Researcher: The surface this nanobody covers is largely helical, a mix of hydrophobic side chains, glutamines and glutamates on the beta subunit of archaeal prefoldin.

The target sequence is: MDLNLTPYLQEKLKQAQTIQQQLESVISQRYQFDLKVKEISKTLEELGKLEEGSGVFKSVGSILIPVKDVNLLKKELEEEKETLEVRIRTLEKQQKMLEDKYKEIQEEFSKAYGKGQSG

The starting nanobody is: QVQLVESGGGLVQAGGSLRLSCAASGSILSFADVGWYRQAPGKQRELVAAILWFGPKYYADSVKGRFTLSRDNAKNTVYLQMNSLKPEDTAVYYCNVSGSNSYWGQGTQVTVSS

Here is the predicted structure of the unmutated complex.
Amino acid sequence: MDLNLTPYLQEKLKQAQTIQQQLESVISQRYQFDLKVKEISKTLEELGKLEEGSGVFKSVGSILIPVKDVNLLKKELEEEKETLEVRIRTLEKQQKMLEDKYKEIQEEFSKAYGKGQSG
Amino acid sequence: QVQLVESGGGLVQAGGSLRLSCAASGSILSFADVGWYRQAPGKQRELVAAILWFGPKYYADSVKGRFTLSRDNAKNTVYLQMNSLKPEDTAVYYCNVSGSNSYWGQGTQVTVSS
């Protein structure tokens, strides 16, 4: 398939390729942060079920260290969760902006080269 | 990391139909070229059908009029509807997503008996 790309469309193709890289990165980061938020939420749920005096341990490398202040641990986990949720919202906005820019370029190419442009 | 899962393969008699699916993690299928390839025993892998990132579709001459690509962006899935299947369509079918990186599925076996 030979596409005759004007200099304008060659630049737009380059922009689309850059946007693809950025979208892959943002989507991957959102996924990883969502997983971490779910892990923290599950941990907080399980900590809320513990009876007073139950032992809680955290893993540090290959060893388990007892947690002496479970309430402090809960507070720290809640703060981490809130921070991640802010990061997720920022990434959602970035993703939307990138998607909108990409769709504009898709439409330009569809008009120039698309057969049966209705899809 | 992007993950692709093909499904819909199987055994079918000549003249029958199958619908292959390629599901992706996330919305990557809307922003990349998506292709179906096949590889029969003892042969090189060949492109069967593709949908380009800006909309146009391509079909190999051997499948034109029988196979139809479609994309469902809401489900992050691309489909290959295969009609009027022939024994020579027997192969492992692979989904490929080609954007800034190239991703392949594990393949799904299609066997067409006479």
């Amino acid at each position: 398939m030979d596409l005759n790309l004007t200099p304008y469309l060659q630049e737009k193709l380059k922009q689309a390729q850059t946007i693809q890289q950025q979208l892959e990165s943002v989507i991957s980061q959102r996924y990883q942060f969502d997983l971490k938020v779910k892990e923290i939420s599950k941990t907080l749920e399980e900590l809320g079920k513990l009876e007073e005096g139950s032992g809680v341990f955290k893993s540090v490398g290959s060893i388990l260290i007892p947690v002496k202040d479970v309430n402090l641990l809960k507070k720290e986990l809640e703060e981490e969760k809130e921070t991640l949720e802010v990061r997720i919202r920022t990434l959602e906005k970035q993703q939307k902006m990138l998607e909108d820019k990409y769709k504009e370029i898709q439409e330009e190419f569809s008009k120039a080269y698309g057969k049966g442009q209705s899809g | 990391q992007v993950q692709l899962v093909e499904s819909g393969g199987g055994l079918v008699q000549a003249g029958g139909s199958l619908r292959l699916s390629c599901a992706a993690s996330g919305s990557i299928l809307s922003f990349a070229d998506v292709g179906w390839y096949r590889q029969a025993p003892g042969k090189q892998r060949e492109l069967v059908a593709a949908i380009l990132w800006f909309g146009p579709k391509y079909y190999a001459d051997s499948v034109k009029g029988r196979f139809t690509l479609s994309r469902d962006n809401a489900k992050n899935t691309v489909y290959l509807q295969m009609n009027s299947l022939k024994p020579e369509d027997t192969a492992v079918y692979y989904c490929n997503v080609s954007g800034s990186n190239s991703y392949w599925g594990q393949g799904t076996q299609v066997t067409v008996s006479s």

Numbering is sequential along each chain, with no antibody scheme. What holds the two together?

Modeller: All the structures and binding effects here are predictions, and none is a measurement. Binder Trp53 in CDR2 lies against target Leu13, Ala16, Tyr102, Ile105, Gln106 and Phe109. Phe31 in CDR1 meets target Leu23, Glu99 and Tyr102, while Ser100, Asn101 and Tyr103 in CDR3 hydrogen-bond to target Glu24.

Researcher: What happens with Leu52Thr + Trp53Phe + Asn101Arg in the binder?

Modeller: The mutant comes out behind the start in the prediction, with no reliable placement on the target. Leu52 originally touches target Met1, Trp53 covers that broad patch, and Asn101 bonds to target Glu24. A smaller ring at 53 may cover too little, but the three substitutions cannot be separated.

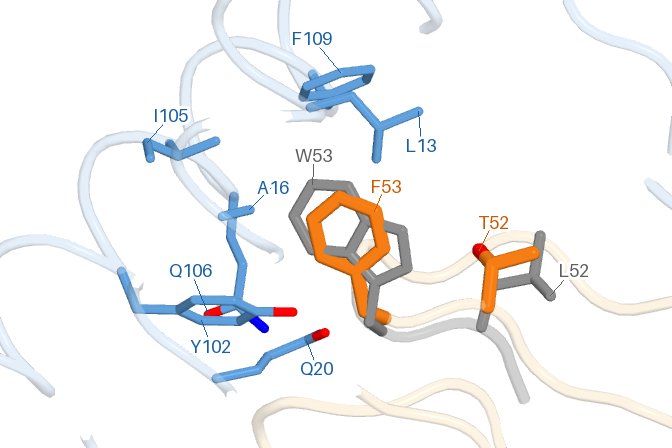
Trp53Phe and Leu52Thr near target Tyr102, Ile105 and Phe109, with old side chains gray, new ones orange and target residues blue. Throughout, dashed lines are the polar contacts of just the one model drawn; the discussion ignores those that don't recur across predictions.

Researcher: And Ser100His in CDR3?

Modeller: That is predicted to strengthen binding, and it becomes the running best. Like serine, histidine rests against target Gln21, but the hydrogen bond to target Glu24 now involves its backbone. Binder Leu52 loses its contact with target Met1. The larger polar ring may cover this spot better, though the contacts show no clear cause.

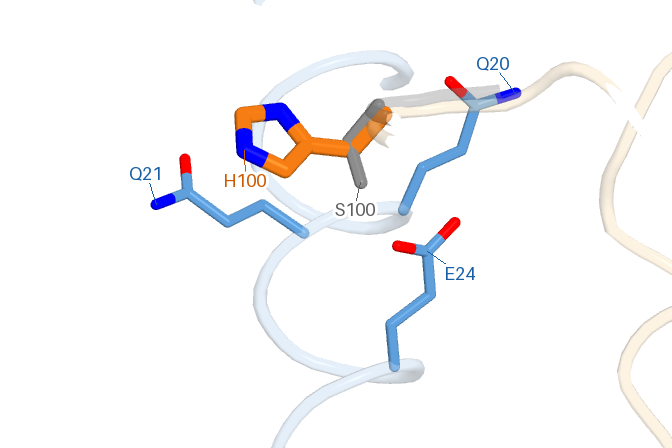
Ser100His beside target Gln20, Gln21 and Glu24.

Researcher: How does Gly55Phe + Pro56Ile in CDR2 compare with that?

Modeller: It is strongly disfavored by the calculation. The old residues only graze the target's tail around Gly114 and Gln117, and the mutant has no dependable docking position. Glycine and proline both shape a backbone, so replacing them may distort the loop carrying binder Trp53.

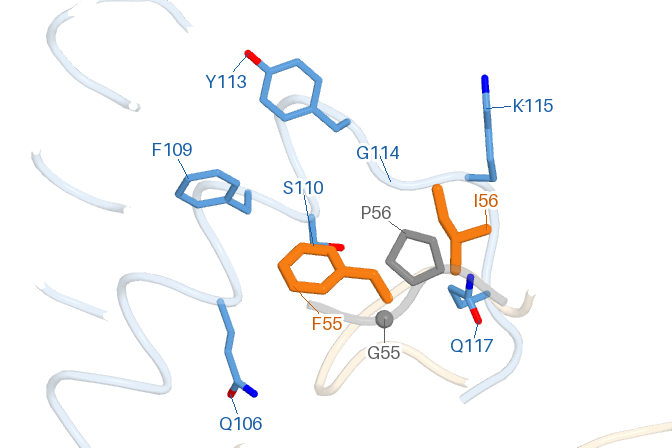
Gly55Phe and Pro56Ile laid onto the earlier design's pose, near target Tyr113, Gly114 and Gln117.

Researcher: What about Pro56Lys + Lys57Ile?

Modeller: The pair is predicted to be harmless but no improvement, so it is set aside. Lys56, like proline, only brushes the target's tail. Ile57 goes beyond lysine's faint contact, lying against target Gly116 and Gln117 and forming backbone hydrogen bonds with Gly116 and Ser118. Binder Tyr59 also reaches target Gln117. Contacts with a probably flexible tail may count for little.

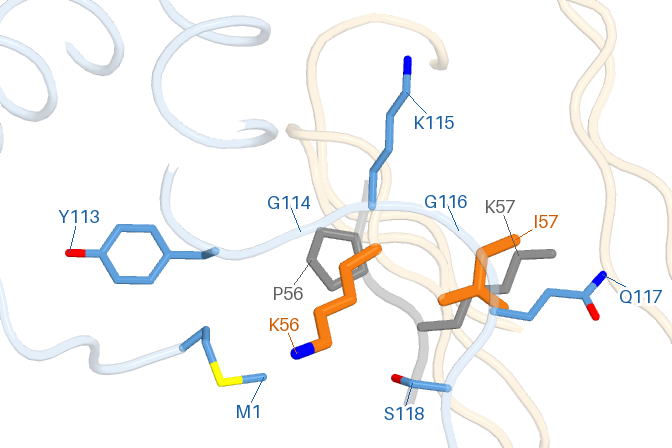
Lys57Ile and Pro56Lys along target residues Tyr113 to Ser118.

Researcher: How does Phe31Leu + Gly55Ala fare, spanning CDR1 and CDR2?

Modeller: It comes out far behind in the prediction. Phe31 sits against target Leu23, Glu99 and Tyr102, and Gly55 skims target Gln117, but the mutant's position is too uncertain to assign new contacts. This comparison alone cannot say which substitution is responsible.

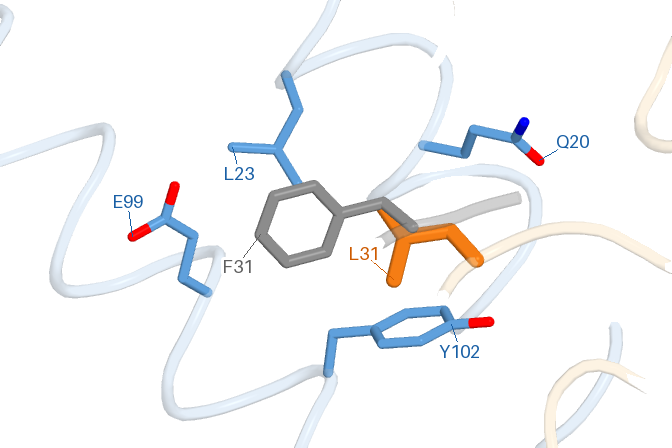
Phe31Leu with target Gln20, Leu23, Glu99 and Tyr102.

Researcher: And Phe31Leu + Pro56Lys + Lys57Ile?

Modeller: This mutant is favored by the calculation and becomes the running best. Leu31 gives up target Glu99 but keeps Leu23, Tyr102 and the backbone bonds to Gln20 and Tyr102. Lys56 now bonds to the backbone of target Tyr113, and Ile57 engages target Gln117 and Ser118.

Since the CDR2 pair alone is neutral, leucine appears to supply the gain in this setting, perhaps by fitting the hydrophobic patch more neatly. That also casts suspicion on Gly55Ala in the previous mutant.

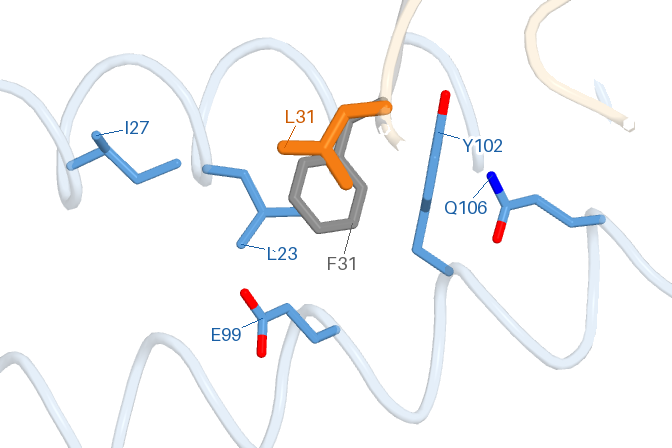
Phe31Leu among target Leu23, Ile27, Glu99 and Tyr102.

Researcher: What does Tyr58Asn + Gly99Leu do?

Modeller: It is predicted to be helpful, and both substitutions are carried forward. In CDR2, Asn58 gives up tyrosine's contacts with target Met1 and Gly119. In CDR3, Leu99 settles against target Gln20 and Glu24, which glycine hardly reaches. Binder residues 100, 101 and 103 also gain contacts with Glu24, while Lys56 loses its hold on the tail and Leu31 its bond to target Gln20.

Glutamine and glutamate have methylene stems that leucine can lean on. That is a plausible source of the gain, although the pair changes together.

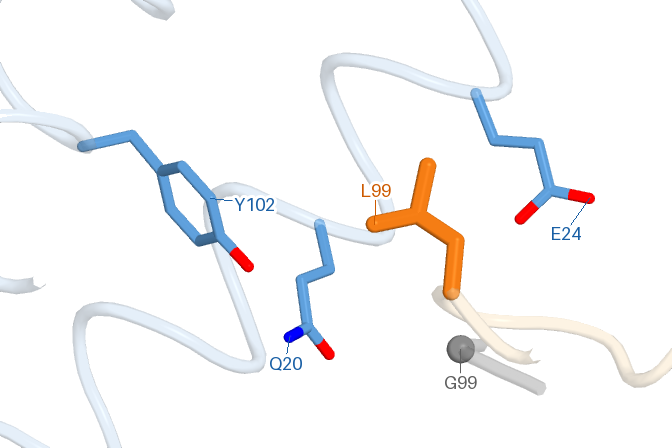
Gly99Leu with target Gln20, Glu24 and Tyr102.

Researcher: What is the result for Ile28Thr + Leu31Tyr + Asn58Asp?

Modeller: The combination is predicted to weaken binding. Thr28 loses isoleucine's light contact with target Ile27, and Asp58 stays peripheral, grazing target Met1 instead of Ser118. Tyr31 keeps leucine's contacts and adds a hydrogen bond to target Glu99. An aromatic ring may suit this site less well despite that bond, but either of the other substitutions could contribute.

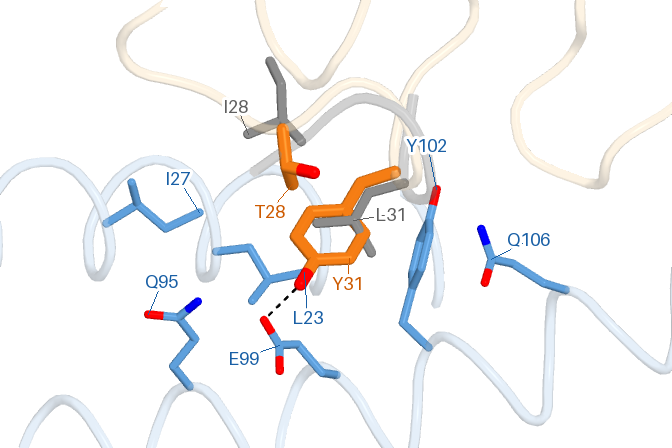
Leu31Tyr and Ile28Thr near target Leu23, Ile27, Glu99 and Tyr102.

Researcher: How about Tyr103Gly, at the end of CDR3?

Modeller: The calculation disfavors it heavily. Tyr103 both leans on target Glu24 and hydrogen-bonds to it, and with glycine there is no trustworthy model of the complex. Removing the side chain gives up those contacts and may also loosen the loop.

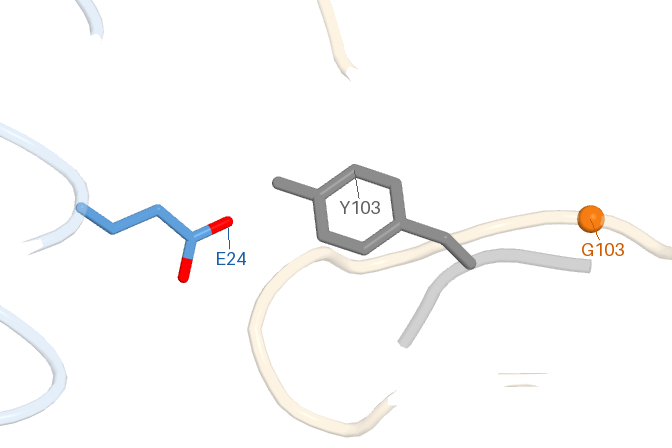
Tyr103Gly laid onto the earlier design's pose, beside target Glu24.

Researcher: And Leu99Gln?

Modeller: That is predicted to be very harmful. Glutamine makes only glancing contact with target Gln20 and Glu24, where leucine sits closely, and binder His100 no longer rests against Glu24. A new contact between binder Ile28 and target Ile27 does not compensate. This single substitution suggests that position 99 needs hydrophobic bulk even among polar neighbours.

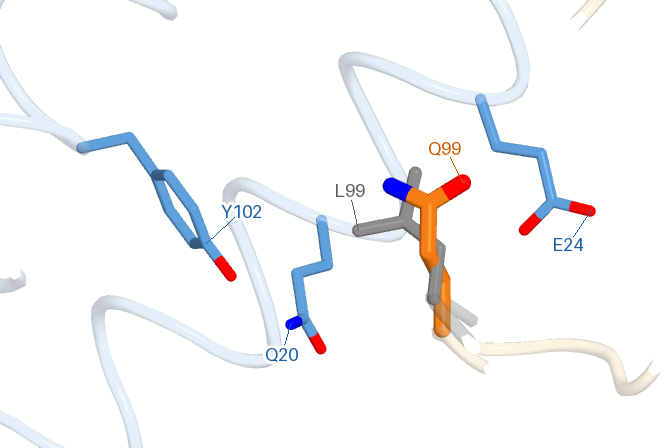
Leu99Gln with target Gln20, Glu24 and Tyr102.

Researcher: What about Phe54Trp + Ile57Val in CDR2?

Modeller: It comes out level in the prediction, leaving the running best unchanged. Trp54 keeps phenylalanine's contacts with target Leu3, Gln106, Phe109 and Tyr113, trades Met1 for Ser110, and bonds to the backbone of Gly114. Val57 meets target Gly116 as isoleucine does. Both sites seem to tolerate a similar side chain of different size.

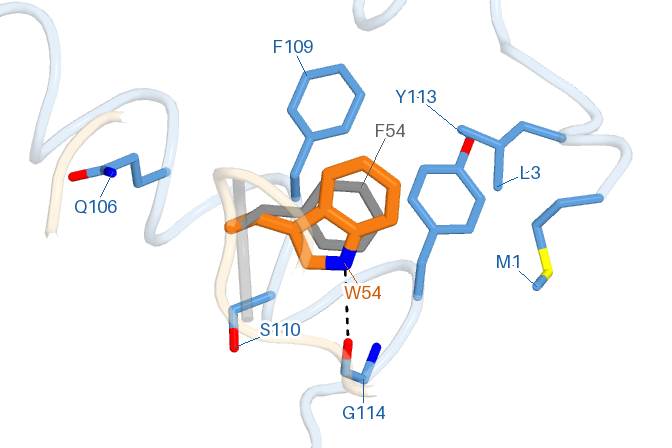
Phe54Trp among target Leu3, Phe109, Tyr113 and Gly114.

Researcher: How does Gly55Ser + Leu99Arg turn out?

Modeller: It is predicted to weaken binding greatly. Ser55 turns glycine's faint contact with target Gly116 into a backbone hydrogen bond, and Arg99 keeps target Gln20 while forming a salt bridge with Glu24. However, binder His100 and Asn101 lose their backbone bonds to Glu24. Arginine may displace more than it supplies, although losing Gly55 could also be costly.

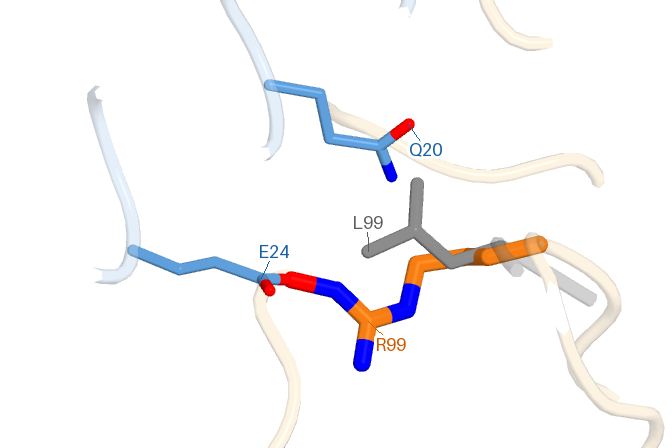
Leu99Arg near target Gln20 and Glu24, with the old binder laid onto the new pose.

Researcher: And Ile57Lys + His100Ser?

Modeller: The calculation is essentially indifferent, so the running best stays. Lys57 loses isoleucine's contact with target Gly116. Ser100 no longer lies against target Glu24, but keeps the backbone bond to it and the contact with Gln21. Neither side chain appears essential here, even though histidine is predicted to help in the starting design.

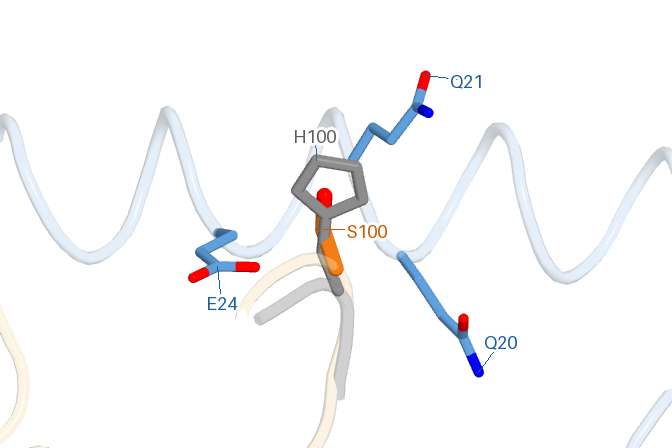
His100Ser beside target Gln20, Gln21 and Glu24.

Researcher: What follows from Leu31Phe + Tyr103Met?

Modeller: The mutant falls far behind in the prediction. Phe31 adds contact with target Glu99 and a backbone bond to Gln20, but Met103 keeps none of tyrosine's hold on target Glu24. Binder His100 and Asn101 also lose their backbone bonds to Glu24, though His100 gains another hydrogen bond to it. A disturbed CDR3 is a reasonable explanation, with Phe31 possibly adding to the cost.

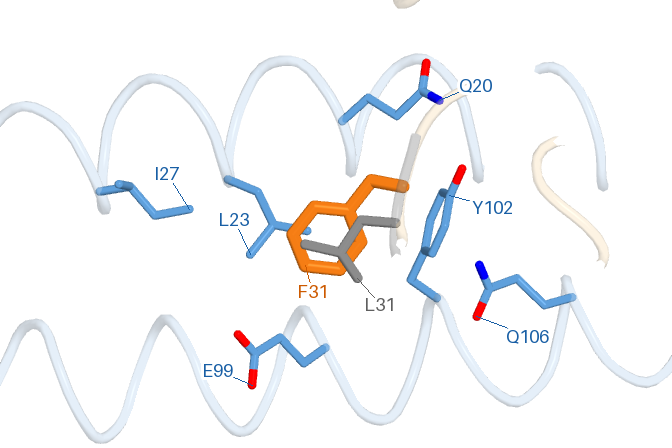
Leu31Phe with target Gln20, Leu23, Glu99 and Tyr102.

Researcher: What about Ser27Thr + Tyr103His?

Modeller: This pair comes out ahead in the prediction and becomes the running best. In CDR1, Thr27 just reaches target Ile27, where serine has no lasting contact. His103 only brushes target Glu24, without tyrosine's hydrogen bond, and binder His100 loses its backbone bond there. Elsewhere, binder Ser25 gains target Tyr31, Ile28 gains Ile27, and Leu99 gains Leu23.

The benefit may come from that wider seating, but neither substitution can be credited alone. The tyrosine bond is evidently dispensable, so perhaps what matters at 103 is a ring supporting the loop.

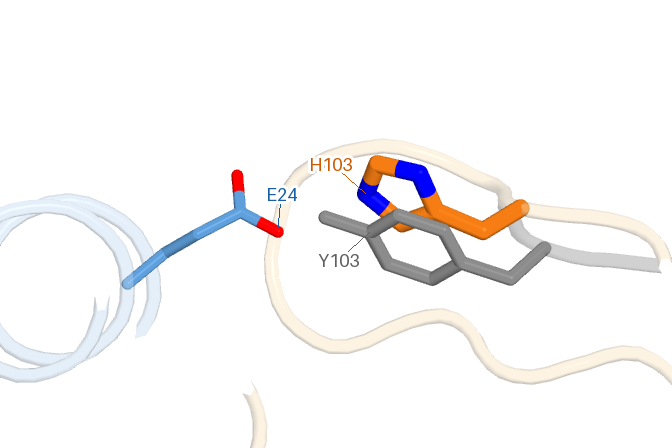
Tyr103His beside target Glu24.

Researcher: What does His100Ser do alone in this background?

Modeller: It is predicted to be neutral and is not kept. Serine touches target Gln21 and Glu24 as histidine does, and adds a backbone bond to Glu24. With Leu99 next door, the size of this side chain may matter less than it does at the start.

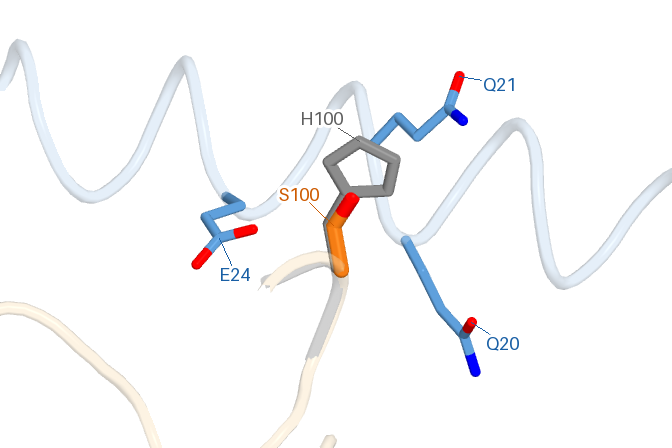
His100Ser with target Gln20, Gln21 and Glu24.

Researcher: And Leu31Phe + His100Ser?

Modeller: That combination is disfavored by the calculation. Ser100 makes the contacts just described and is neutral alone, which points to Phe31. The ring reaches beyond leucine's partners to target Glu99, Lys103 and Gln106. Meanwhile, among other shifts, binder Trp53 loses target Tyr102, Phe54 loses Gln106, and Ser25 loses Tyr31. The extra bulk seems to unseat its neighbours.

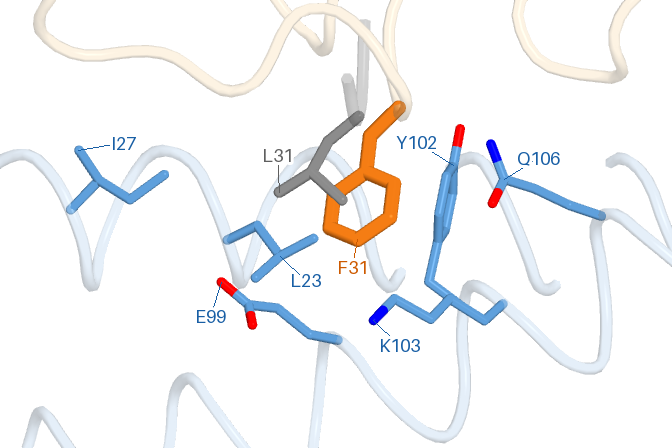
Leu31Phe among target Leu23, Glu99, Tyr102, Lys103 and Gln106.

Researcher: How does Ser30Ile in CDR1 fare?

Modeller: It is predicted to weaken binding sharply. The backbone bond to target Gln106 survives, but neighbouring binder Leu31 loses target Leu23. A bulky, branched side chain may reshape CDR1, although the contacts explain little of so large a drop.

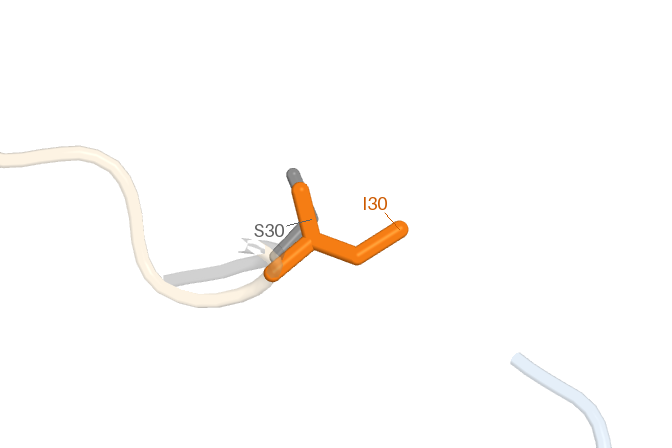
Ser30Ile, with no target residue close enough to be drawn.

Researcher: Which design is best overall?

Modeller: It carries Ser27Thr + Phe31Leu + Pro56Lys + Lys57Ile + Tyr58Asn + Gly99Leu + Ser100His + Tyr103His. It comes out far ahead of the start in the prediction, with a confidently modelled interface.

Its sequence is: QVQLVESGGGLVQAGGSLRLSCAASGTILSLADVGWYRQAPGKQRELVAAILWFGKINYADSVKGRFTLSRDNAKNTVYLQMNSLKPEDTAVYYCNVSLHNSHWGQGTQVTVSS

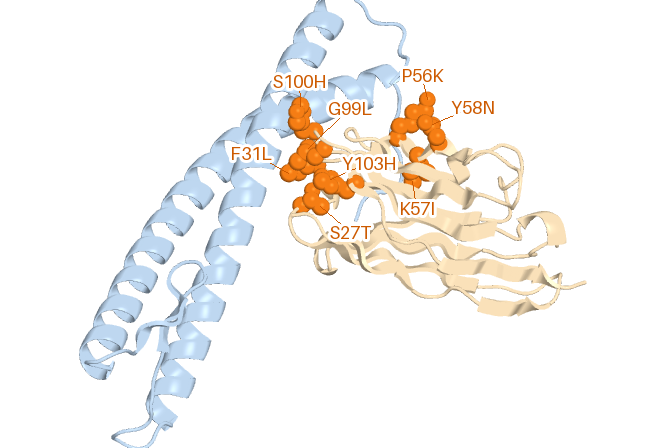
The whole final complex, with the target pale blue, the binder pale orange and side chains that differ from the start as orange spheres.

Researcher: So what does this target want from a binder?

Modeller: The predictions favor large aromatics at binder positions 53 and 54, covering the patch around target Phe109, and leucine at 31 against target Leu23 and Tyr102. In CDR3 they favor leucine at 99 across target Gln20, Leu23 and Glu24, with Asn101 hydrogen-bonding to Glu24. Position 100 accepts histidine or serine in the later designs, position 103 does best with histidine or tyrosine, and positions 56 and 57 appear forgiving.

They argue against an aromatic at 31, isoleucine in place of the small Ser30, a polar or charged residue at 99, and glycine at 103. Gly55 is best retained, since every mutant replacing it falls far behind, though always with a second substitution. Above all, the predictions favor side chains that fit without displacing their neighbours, and an extra hydrogen bond or salt bridge does not make up for a poorer fit.